# Designing a minibinder against CopZ

The surface that this binder covers on CopZ, a copper resistance protein from Pseudoalteromonas, is made of helices and the loops beside them. It mixes small nonpolar side chains with charged ones and exposed backbone, so a partner must satisfy several kinds of chemistry at once.

Target sequence: MLRLRVEKMVCGHCVKAITEAMQTADSQAQVNVRLDDKIVEISSTKEASEIIAIISNAGYSAELINESFA

Starting minibinder, 87 residues: SERLLRLRLKFMDGSIDDLEEFKKKNPKHAKEIAKAIESMKRLTQEAKRTLEEGDASAEAIRRANKILTAALDIHAKAFQDVKAANQ

Predicted starting complex, target first:
């Protein structure tokens, strides 16, 4: 599971855009969004760099957090 | 890719609608938010025109995506500036 911070994810349609971009690239991807914290959690077989590129191509810069949620 | 660009265009209208609702909830900042909405609408139209005039070439898609990213930057800034001012 990959955790990313997306600073420009500020509203519900931002969430929908990121979710659909990811699921278009990987139809089996699971995307969980914590909008208040601007965190996106992604379960996918794609590598972190590829996931970041997918989200970037949707218009959203993403930063890898690399920390487990406690 | 052209499919991803079309998806971004679809969600841009929704993002504009979200900002319109945000404006209604924040009347003290309505003028600033309205400027952002106008800019996003103009950039979205420019992106559509760029795609059509470039016949969906790879370069036209790249330029249209850059324009839409600029529109998203304006969208994010408007939300963040108003939220900061309300704190």
């Amino acid at each position: 599971m990959l955790r990313l911070r997306v600073e420009k994810m500020v509203c519900g349609h931002c969430v929908k855009a990121i979710t659909e971009a990811m699921q278009t690239a990987d139809s089996q991807a699971q995307v969980n969004v914590r909008l208040d914290d601007k965190i996106v959690e992604i379960s996918s077989t794609k590598e972190a760099s590829e996931i970041i590129a997918i989200i970037s191509n949707a218009g959203y810069s993403a930063e890898l957090i690399n920390e487990s949620f406690a | 890719s052209e499919r991803l660009l079309r998806l971004r265009l679809k969600f841009m209208d929704g993002s504009i609608d979200d900002l319109e609702e945000f404006k209604k909830k924040n009347p003290k900042h309505a003028k600033e938010i309205a400027k952002a909405i106008e800019s996003m609408k103009r950039l979205t139209q420019e992106a559509k025109r760029t795609l059509e005039e470039g016949d969906a070439s790879a370069e036209a898609i790249r330029r249209a995506n850059k324009i839409l990213t600029a529109a998203l930057d304006i969208h994010a800034k408007a939300f963040q500036d108003v939220k900061a001012a309300n704190q």

At the start, binder helix 1 runs past target H13, K16, A17, E20, N57 and A58. Binder helix 3 covers the target loops bearing E7, K8, V10, C11, G59 and Y60.

Every structure here is computed, and every binding outcome is inferred from those models rather than measured. Each step makes replacements in the incumbent, the best design so far, and they carry forward only if the variant improves on it.

## Step 1: F11N and F79L

Binder F11 rests against target K16, A17 and E20, while binder F79 covers target V10 and C11. In this binder, F11N with F79L sharply reduces predicted binding. The variant has no reliable placement on CopZ, and the incumbent stays. Removing both aromatic rings probably costs nonpolar packing, though their contributions cannot be separated.

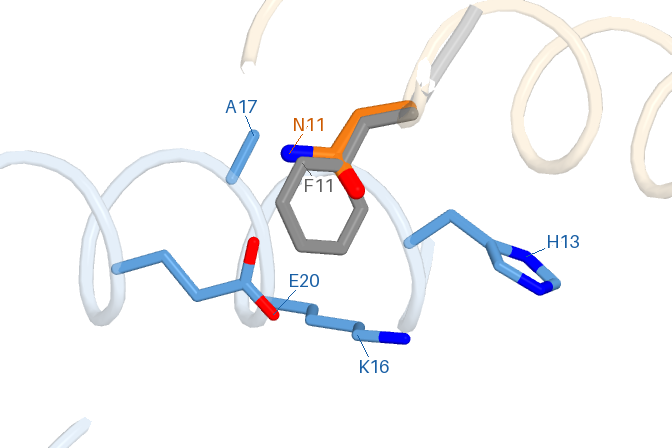
F11N, with the old side chain gray, the new one orange, and target H13, K16, A17 and E20 blue. The close-ups each come from a single predicted structure, whose polar contacts are dashed; the text follows the consensus of the predictions, so the two can differ.

## Step 2: L4P and L7Q

Binder L4 contacts target N57, and binder L7 leans on target E20. L4P with L7Q likely makes the modelled binder neither tighter nor looser than the incumbent, which remains. P4 only grazes N57, while Q7 keeps the E20 contact and adds a hydrogen bond. Proline may be tolerated because a helix's first turn needs no backbone NH donors.

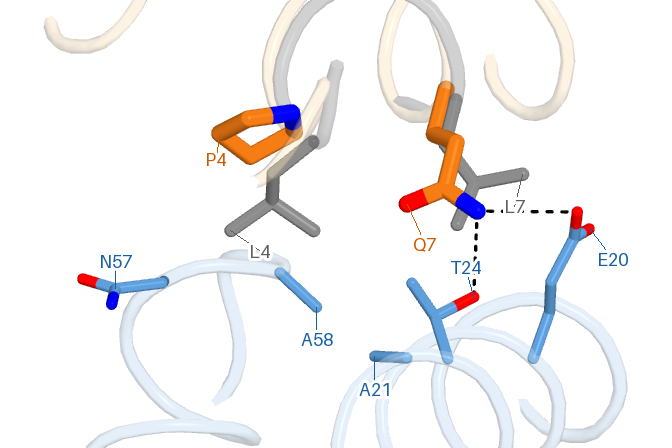
L7Q and L4P near target E20, T24 and N57.

## Step 3: R8L and Q80K

Binder R8 lies against target A58 and hydrogen bonds to its backbone; binder Q80 bonds to the backbone of target E7. The R8L/Q80K variant's predicted affinity decreases greatly, and it is discarded. No dependable complex emerges. Leucine cannot reproduce arginine's hydrogen bond, and lysine may sit poorly near target K38, so either could be responsible.

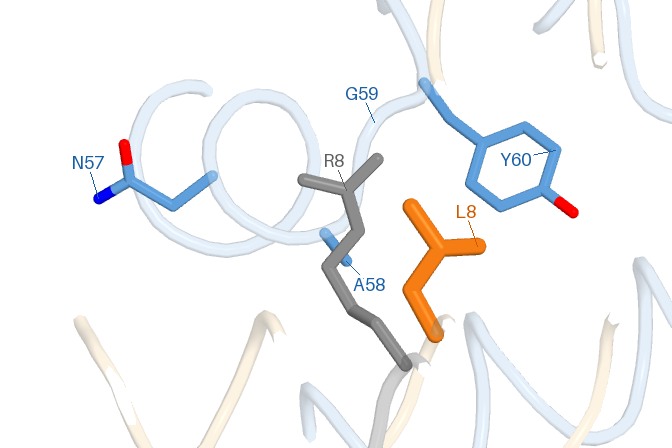
R8L beside target N57, A58, G59 and Y60.

## Step 4: H75W and F79N

Binder H75 and F79 both touch target C11, and F79 also covers target V10. In the prediction, H75W with F79N seems to diminish affinity severely. The binding arrangement becomes uncertain, and neither replacement is kept. Tryptophan may crowd the loop, while small, polar asparagine is probably a poor substitute for a phenyl ring.

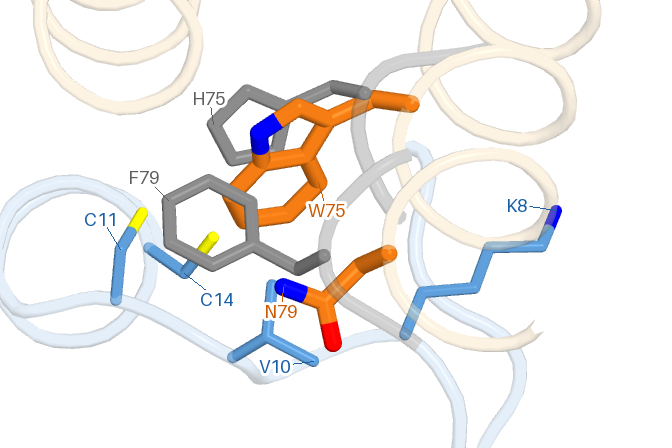
H75W and F79N near target V10, C11 and C14.

## Step 5: D18K and D73N

Binder D18 touches target C11 and H13, hydrogen bonding to the histidine's side chain and backbone. Binder D73 forms a salt bridge with target K8. For D18K with D73N, the predicted outcome is essentially no change in affinity, so the incumbent stands.

The binder, however, docks differently: K18 pairs with target E20, and N73 has no lasting partner. This result therefore does not show that the aspartates are dispensable in the original arrangement.

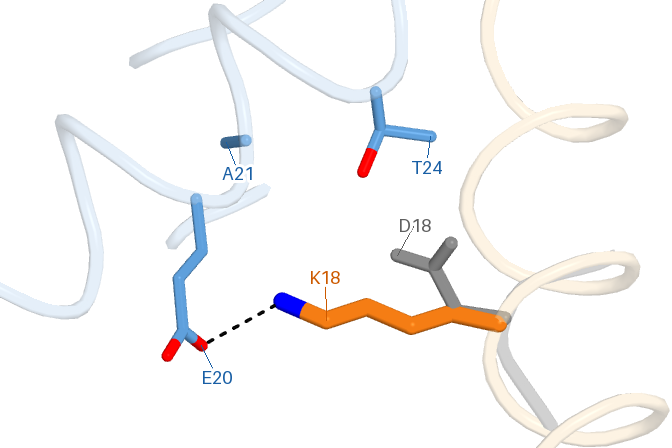
D18K near target E20, A21 and T24, with the old binder laid onto the new pose.

## Step 6: L7S and Q80D

Binder L7 rests on target E20, and binder Q80 hydrogen bonds to the backbone of target E7. In this binder, L7S with Q80D boosts predicted binding, and the variant becomes the incumbent.

S7 hydrogen bonds to E20, D80 forms a salt bridge with target K38, and the unchanged binder K10 gains a salt bridge with E20. Better polar matching on both helices plausibly explains the gain, but neither replacement can take the credit alone.

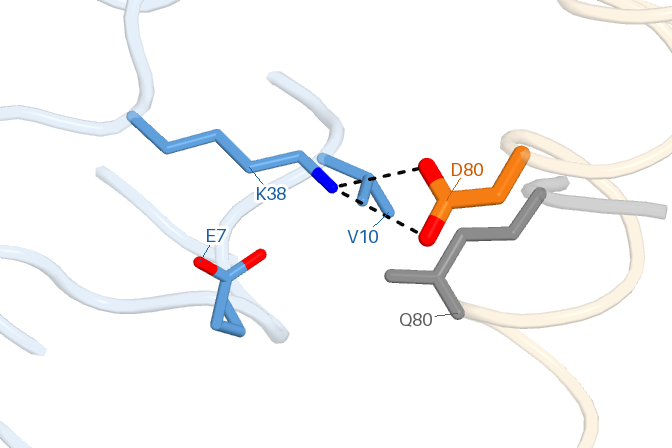
Q80D with target E7, V10 and K38.

## Step 7: K10L and D80E

Binder K10 and D80 form salt bridges with target E20 and K38, respectively. K10L with D80E is expected to make a looser binder than the incumbent, and both are dropped. E80 still pairs with K38, but L10 makes no stable contact. The cost may come from leaving a nonpolar residue in place of E20's partner, or from glutamate's extra length and flexibility.

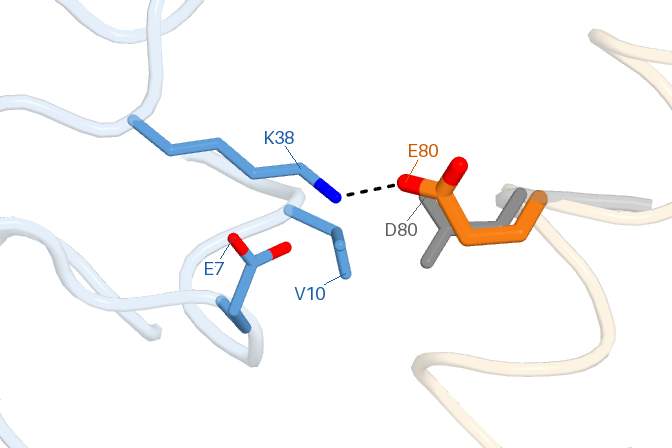
D80E with target E7, V10 and K38.

## Step 8: L4I and D18H

Binder L4 touches target N57, while binder D18 contacts target C11 and hydrogen bonds to target H13. The L4I/D18H variant's computed affinity falls steeply, and the incumbent holds. The model cannot place this variant with confidence. Histidine may fail to reproduce the compact carboxylate's hydrogen bonds, although an effect of isoleucine is not excluded.

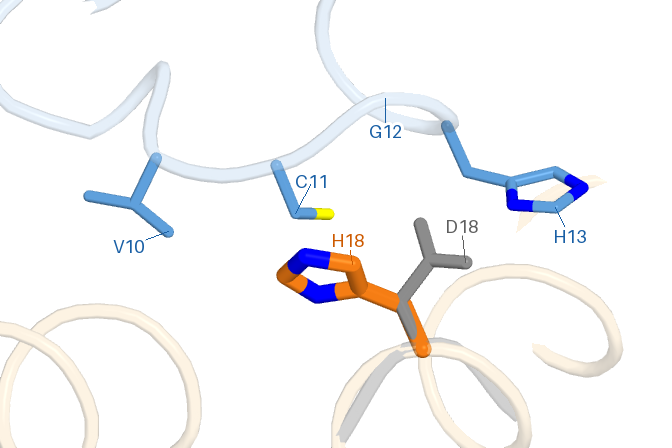
D18H near target C11, G12 and H13, with the variant laid onto the earlier design's pose.

## Step 9: A76K and F79Y

Binder A76 sits against target K8, and binder F79 against target V10 and C11. A76K with F79Y seems to diminish modelled affinity greatly, and the pair is set aside. No trustworthy structure shows why. A long, positive side chain facing K8 could cause crowding and repulsion, but this step alone cannot clear tyrosine.

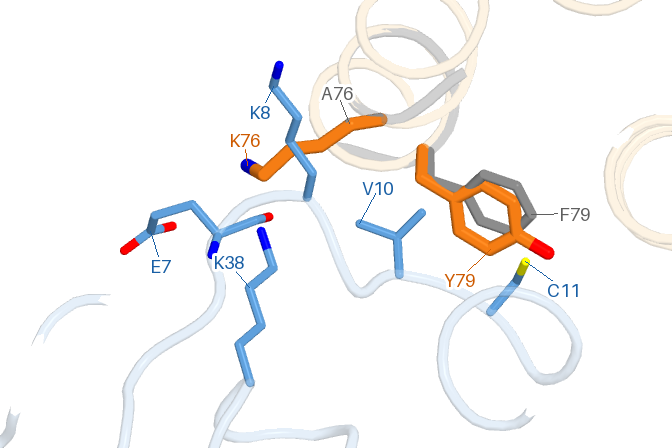
A76K and F79Y near target K8, V10 and C11, with the variant laid onto the earlier design's pose.

## Step 10: L9I and H75L

Binder L9 has no consistent target contact, whereas binder H75 lies on target C11. For L9I with H75L, the predicted outcome is a large gain of affinity. Both join S7 and D80 in the new incumbent.

L75 settles against target V10, a natural nonpolar partner, while I9 stays out of contact. Binder L72 trades target G59 for target K8, and binder L4 eases away from target N57. Improved hydrophobic fit at position 75 is the likelier explanation, though I9 could act indirectly through the fold.

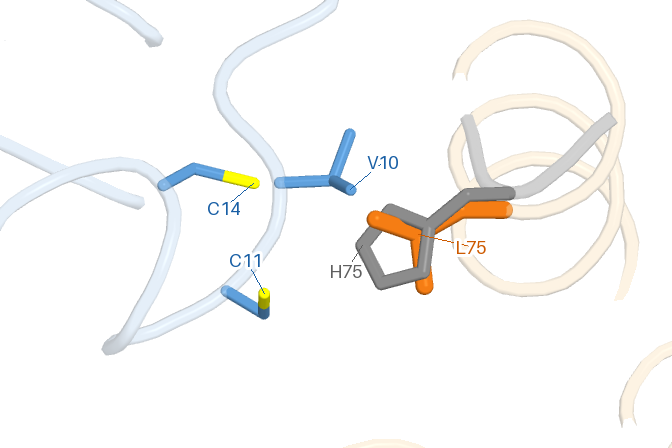
H75L beside target V10, C11 and C14.

## Step 11: G14A and L72Q

The backbone of binder G14 hydrogen bonds to target H13, and binder L72 contacts target K8 and Y60. In this binder, G14A with L72Q reduces predicted binding, so neither is retained.

A14 keeps the bond and adds packing against H13. Q72 still touches Y60 and bonds to the backbone of target G59, but leaves K8. The added contacts may not repay the cost of partly burying a polar amide where leucine sat.

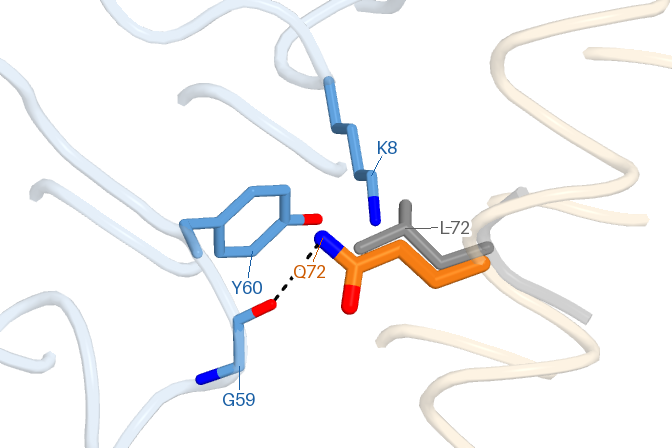
L72Q among target K8, G59 and Y60.

## Step 12: R3G and R8P

Binder R3 just brushes target T24, while binder R8 lies across target A58 and G59. R3G with R8P likely makes the modelled binder far looser than the incumbent, which stays. No credible docking remains. Glycine favors flexibility and proline interrupts helical hydrogen bonding, so helix 1 may be destabilized as well as losing R8's contacts.

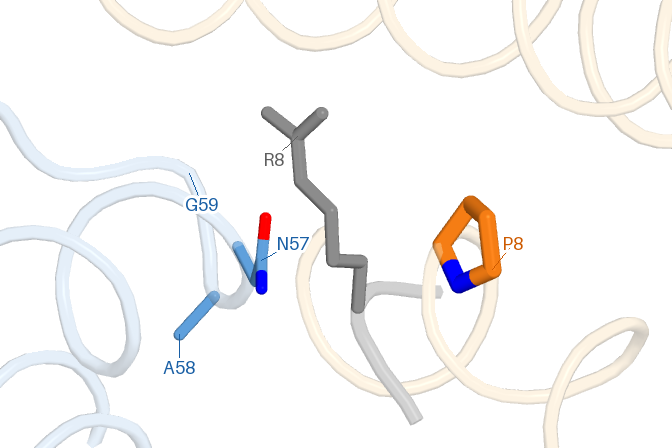
R8P near target N57, A58 and G59, with the variant laid onto the earlier design's pose.

## Step 13: L4A and F79Y

Binder L4 now scarcely reaches target N57, while binder F79 covers target V10 and C11. The L4A/F79Y variant's predicted affinity is maintained, leaving the incumbent in place. A4 loses contact, and Y79 covers the same residues as phenylalanine. Tolerance of tyrosine points to A76K as the likelier problem in step 9, although the incumbent has changed since then.

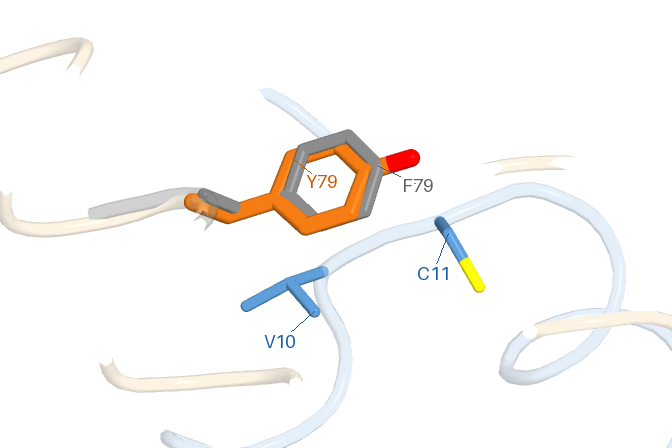
F79Y against target V10 and C11.

## Step 14: A76Q and F79M

Binder A76 nestles against target K8 and V10, next to binder F79 on target V10 and C11. A76Q with F79M seems to diminish computed affinity drastically, and both are discarded. The complex is too uncertain to read. Glutamine may overfill alanine's space, and flexible methionine may cover the loop less well than a flat ring.

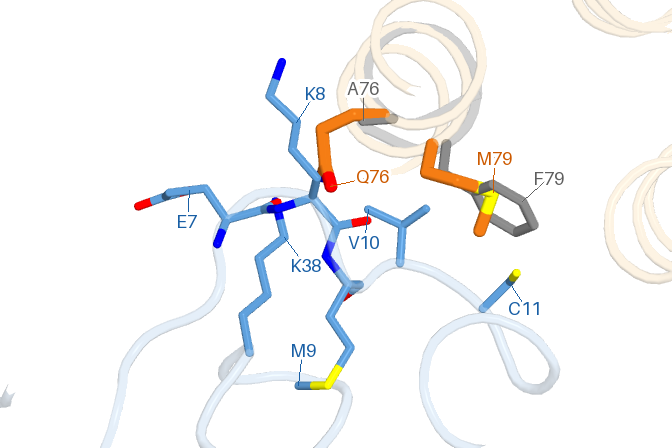
A76Q and F79M near target K8, V10 and C11, with the variant laid onto the earlier design's pose.

## Step 15: D73Q and F79V

Binder D73 pairs with target K8, and binder F79 lies over target V10 and C11. For D73Q with F79V, the predicted outcome is a large loss of affinity. No convincing placement is found, and the incumbent continues. Glutamine lacks the charge for a salt bridge and valine lacks the ring's reach; either or both may matter.

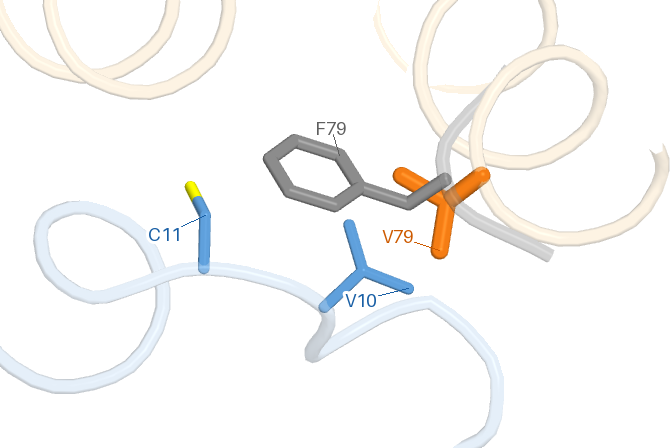
F79V beside target V10 and C11, with the variant laid onto the earlier design's pose.

## Step 16: F11L and T44V

Binder F11 spans target K16, A17 and E20; binder T44, in helix 2, has no regular target contact. In this binder, F11L with T44V does not appreciably alter predicted binding, and neither is adopted.

L11 retains K16 and A17, and binder L4 regains target N57, while binder S7 and K10 lose their bonds to E20. Position 11 apparently does not require an aromatic ring.

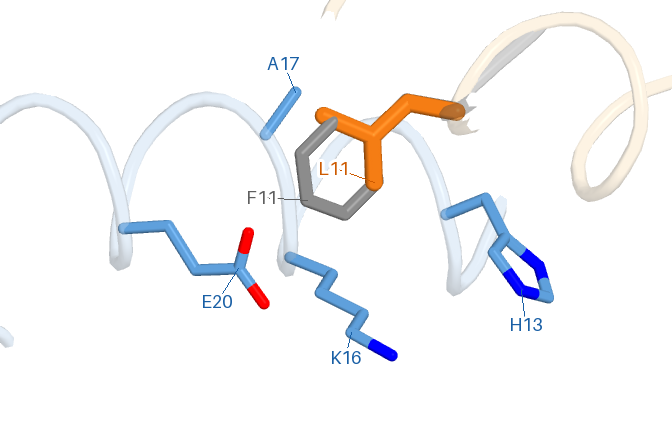
F11L with target H13, K16, A17 and E20.

## Step 17: K10Q and F11V

Binder K10 pairs with target E20, which binder F11 touches along with target K16 and A17. K10Q with F11V is expected to bind neither more tightly nor more loosely than the incumbent, which remains.

V11 touches only A17, Q10 has no stable partner, and binder S7 loses its bond to E20. The E20 salt bridge thus appears dispensable here, so its loss alone may not explain step 7.

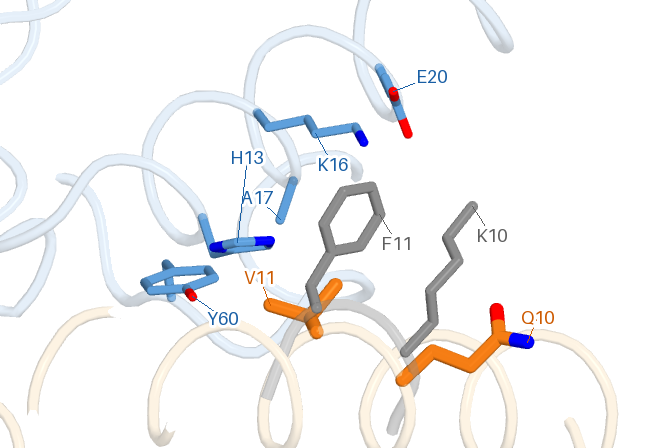
F11V and K10Q near target K16, A17 and E20.

## Step 18: R8Q and F11E

Binder R8 covers target A58 and G59, and binder F11 covers target K16, A17 and E20. The R8Q/F11E variant's modelled affinity decreases sharply, and it is dropped.

Q8 only skims target A17, A21 and A58, while E11 lies against target H13 and K16. Other contacts shift: binder K10 loses E20, and binder D18 loses a hydrogen bond to the backbone of target G12. Weaker packing at position 8 and a negative charge near E20 are both plausible causes.

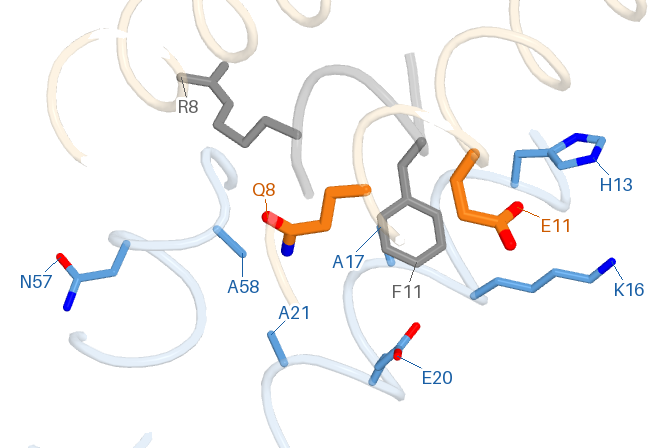
F11E and R8Q among target H13, K16, A17, E20 and A58.

## Step 19: F11H and K66R

Binder F11 contacts target K16, A17 and E20, whereas binder K66, in helix 3, has no persistent target partner. F11H with K66R seems to leave predicted affinity intact, and the incumbent is unchanged. H11 rests on K16 and A17 and hydrogen bonds to E20; R66 stays uninvolved. A polar ring may suit this site because it can both pack and donate a hydrogen bond.

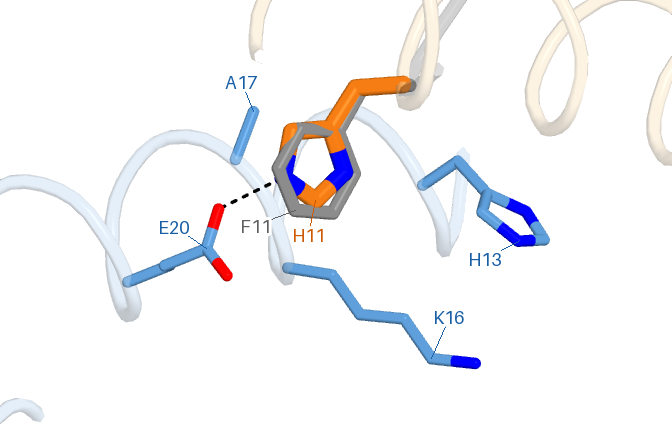
F11H with target H13, K16, A17 and E20.

## The resulting design

The overall best is the design from step 10, carrying L7S, L9I, H75L and Q80D. It is predicted to bind far better than the start, and its interface is modelled with confidence.

Final sequence: SERLLRSRIKFMDGSIDDLEEFKKKNPKHAKEIAKAIESMKRLTQEAKRTLEEGDASAEAIRRANKILTAALDILAKAFDDVKAANQ

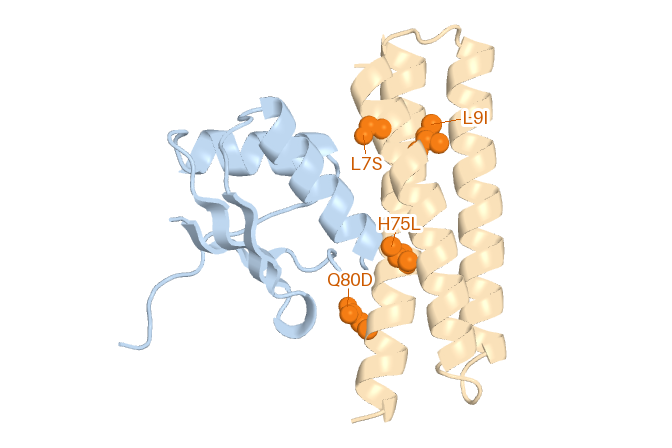
The whole final complex, with the target pale blue, the binder pale orange, and side chains that differ from the start as orange spheres.

## What CopZ wants from a binder

On binder helix 3, the predictions favor a nonpolar face against target K8, V10, C11 and Y60: leucines at 72 and 75, a small alanine at 76, and phenylalanine or tyrosine at 79. Aspartates at binder 73 and 80 flank this face and meet target K8 and K38.

On binder helix 1, they favor arginine at 8 over target A58 and G59, with glycine at 14 and aspartate at 18 bonding to target H13. Binder S7 and K10 complement target E20, though those bonds appear optional. Binder position 11 accepts phenylalanine, leucine, valine or histidine, all of which keep contact with target A17, and binder position 4 tolerates alanine or proline.

Because replacements come in pairs, the warnings remain inferences. The predictions argue against removing the binder's ring at 79 or arginine at 8, enlarging 76, and introducing tryptophan at 75, glutamine at 72, histidine at 18 or glutamate at 11.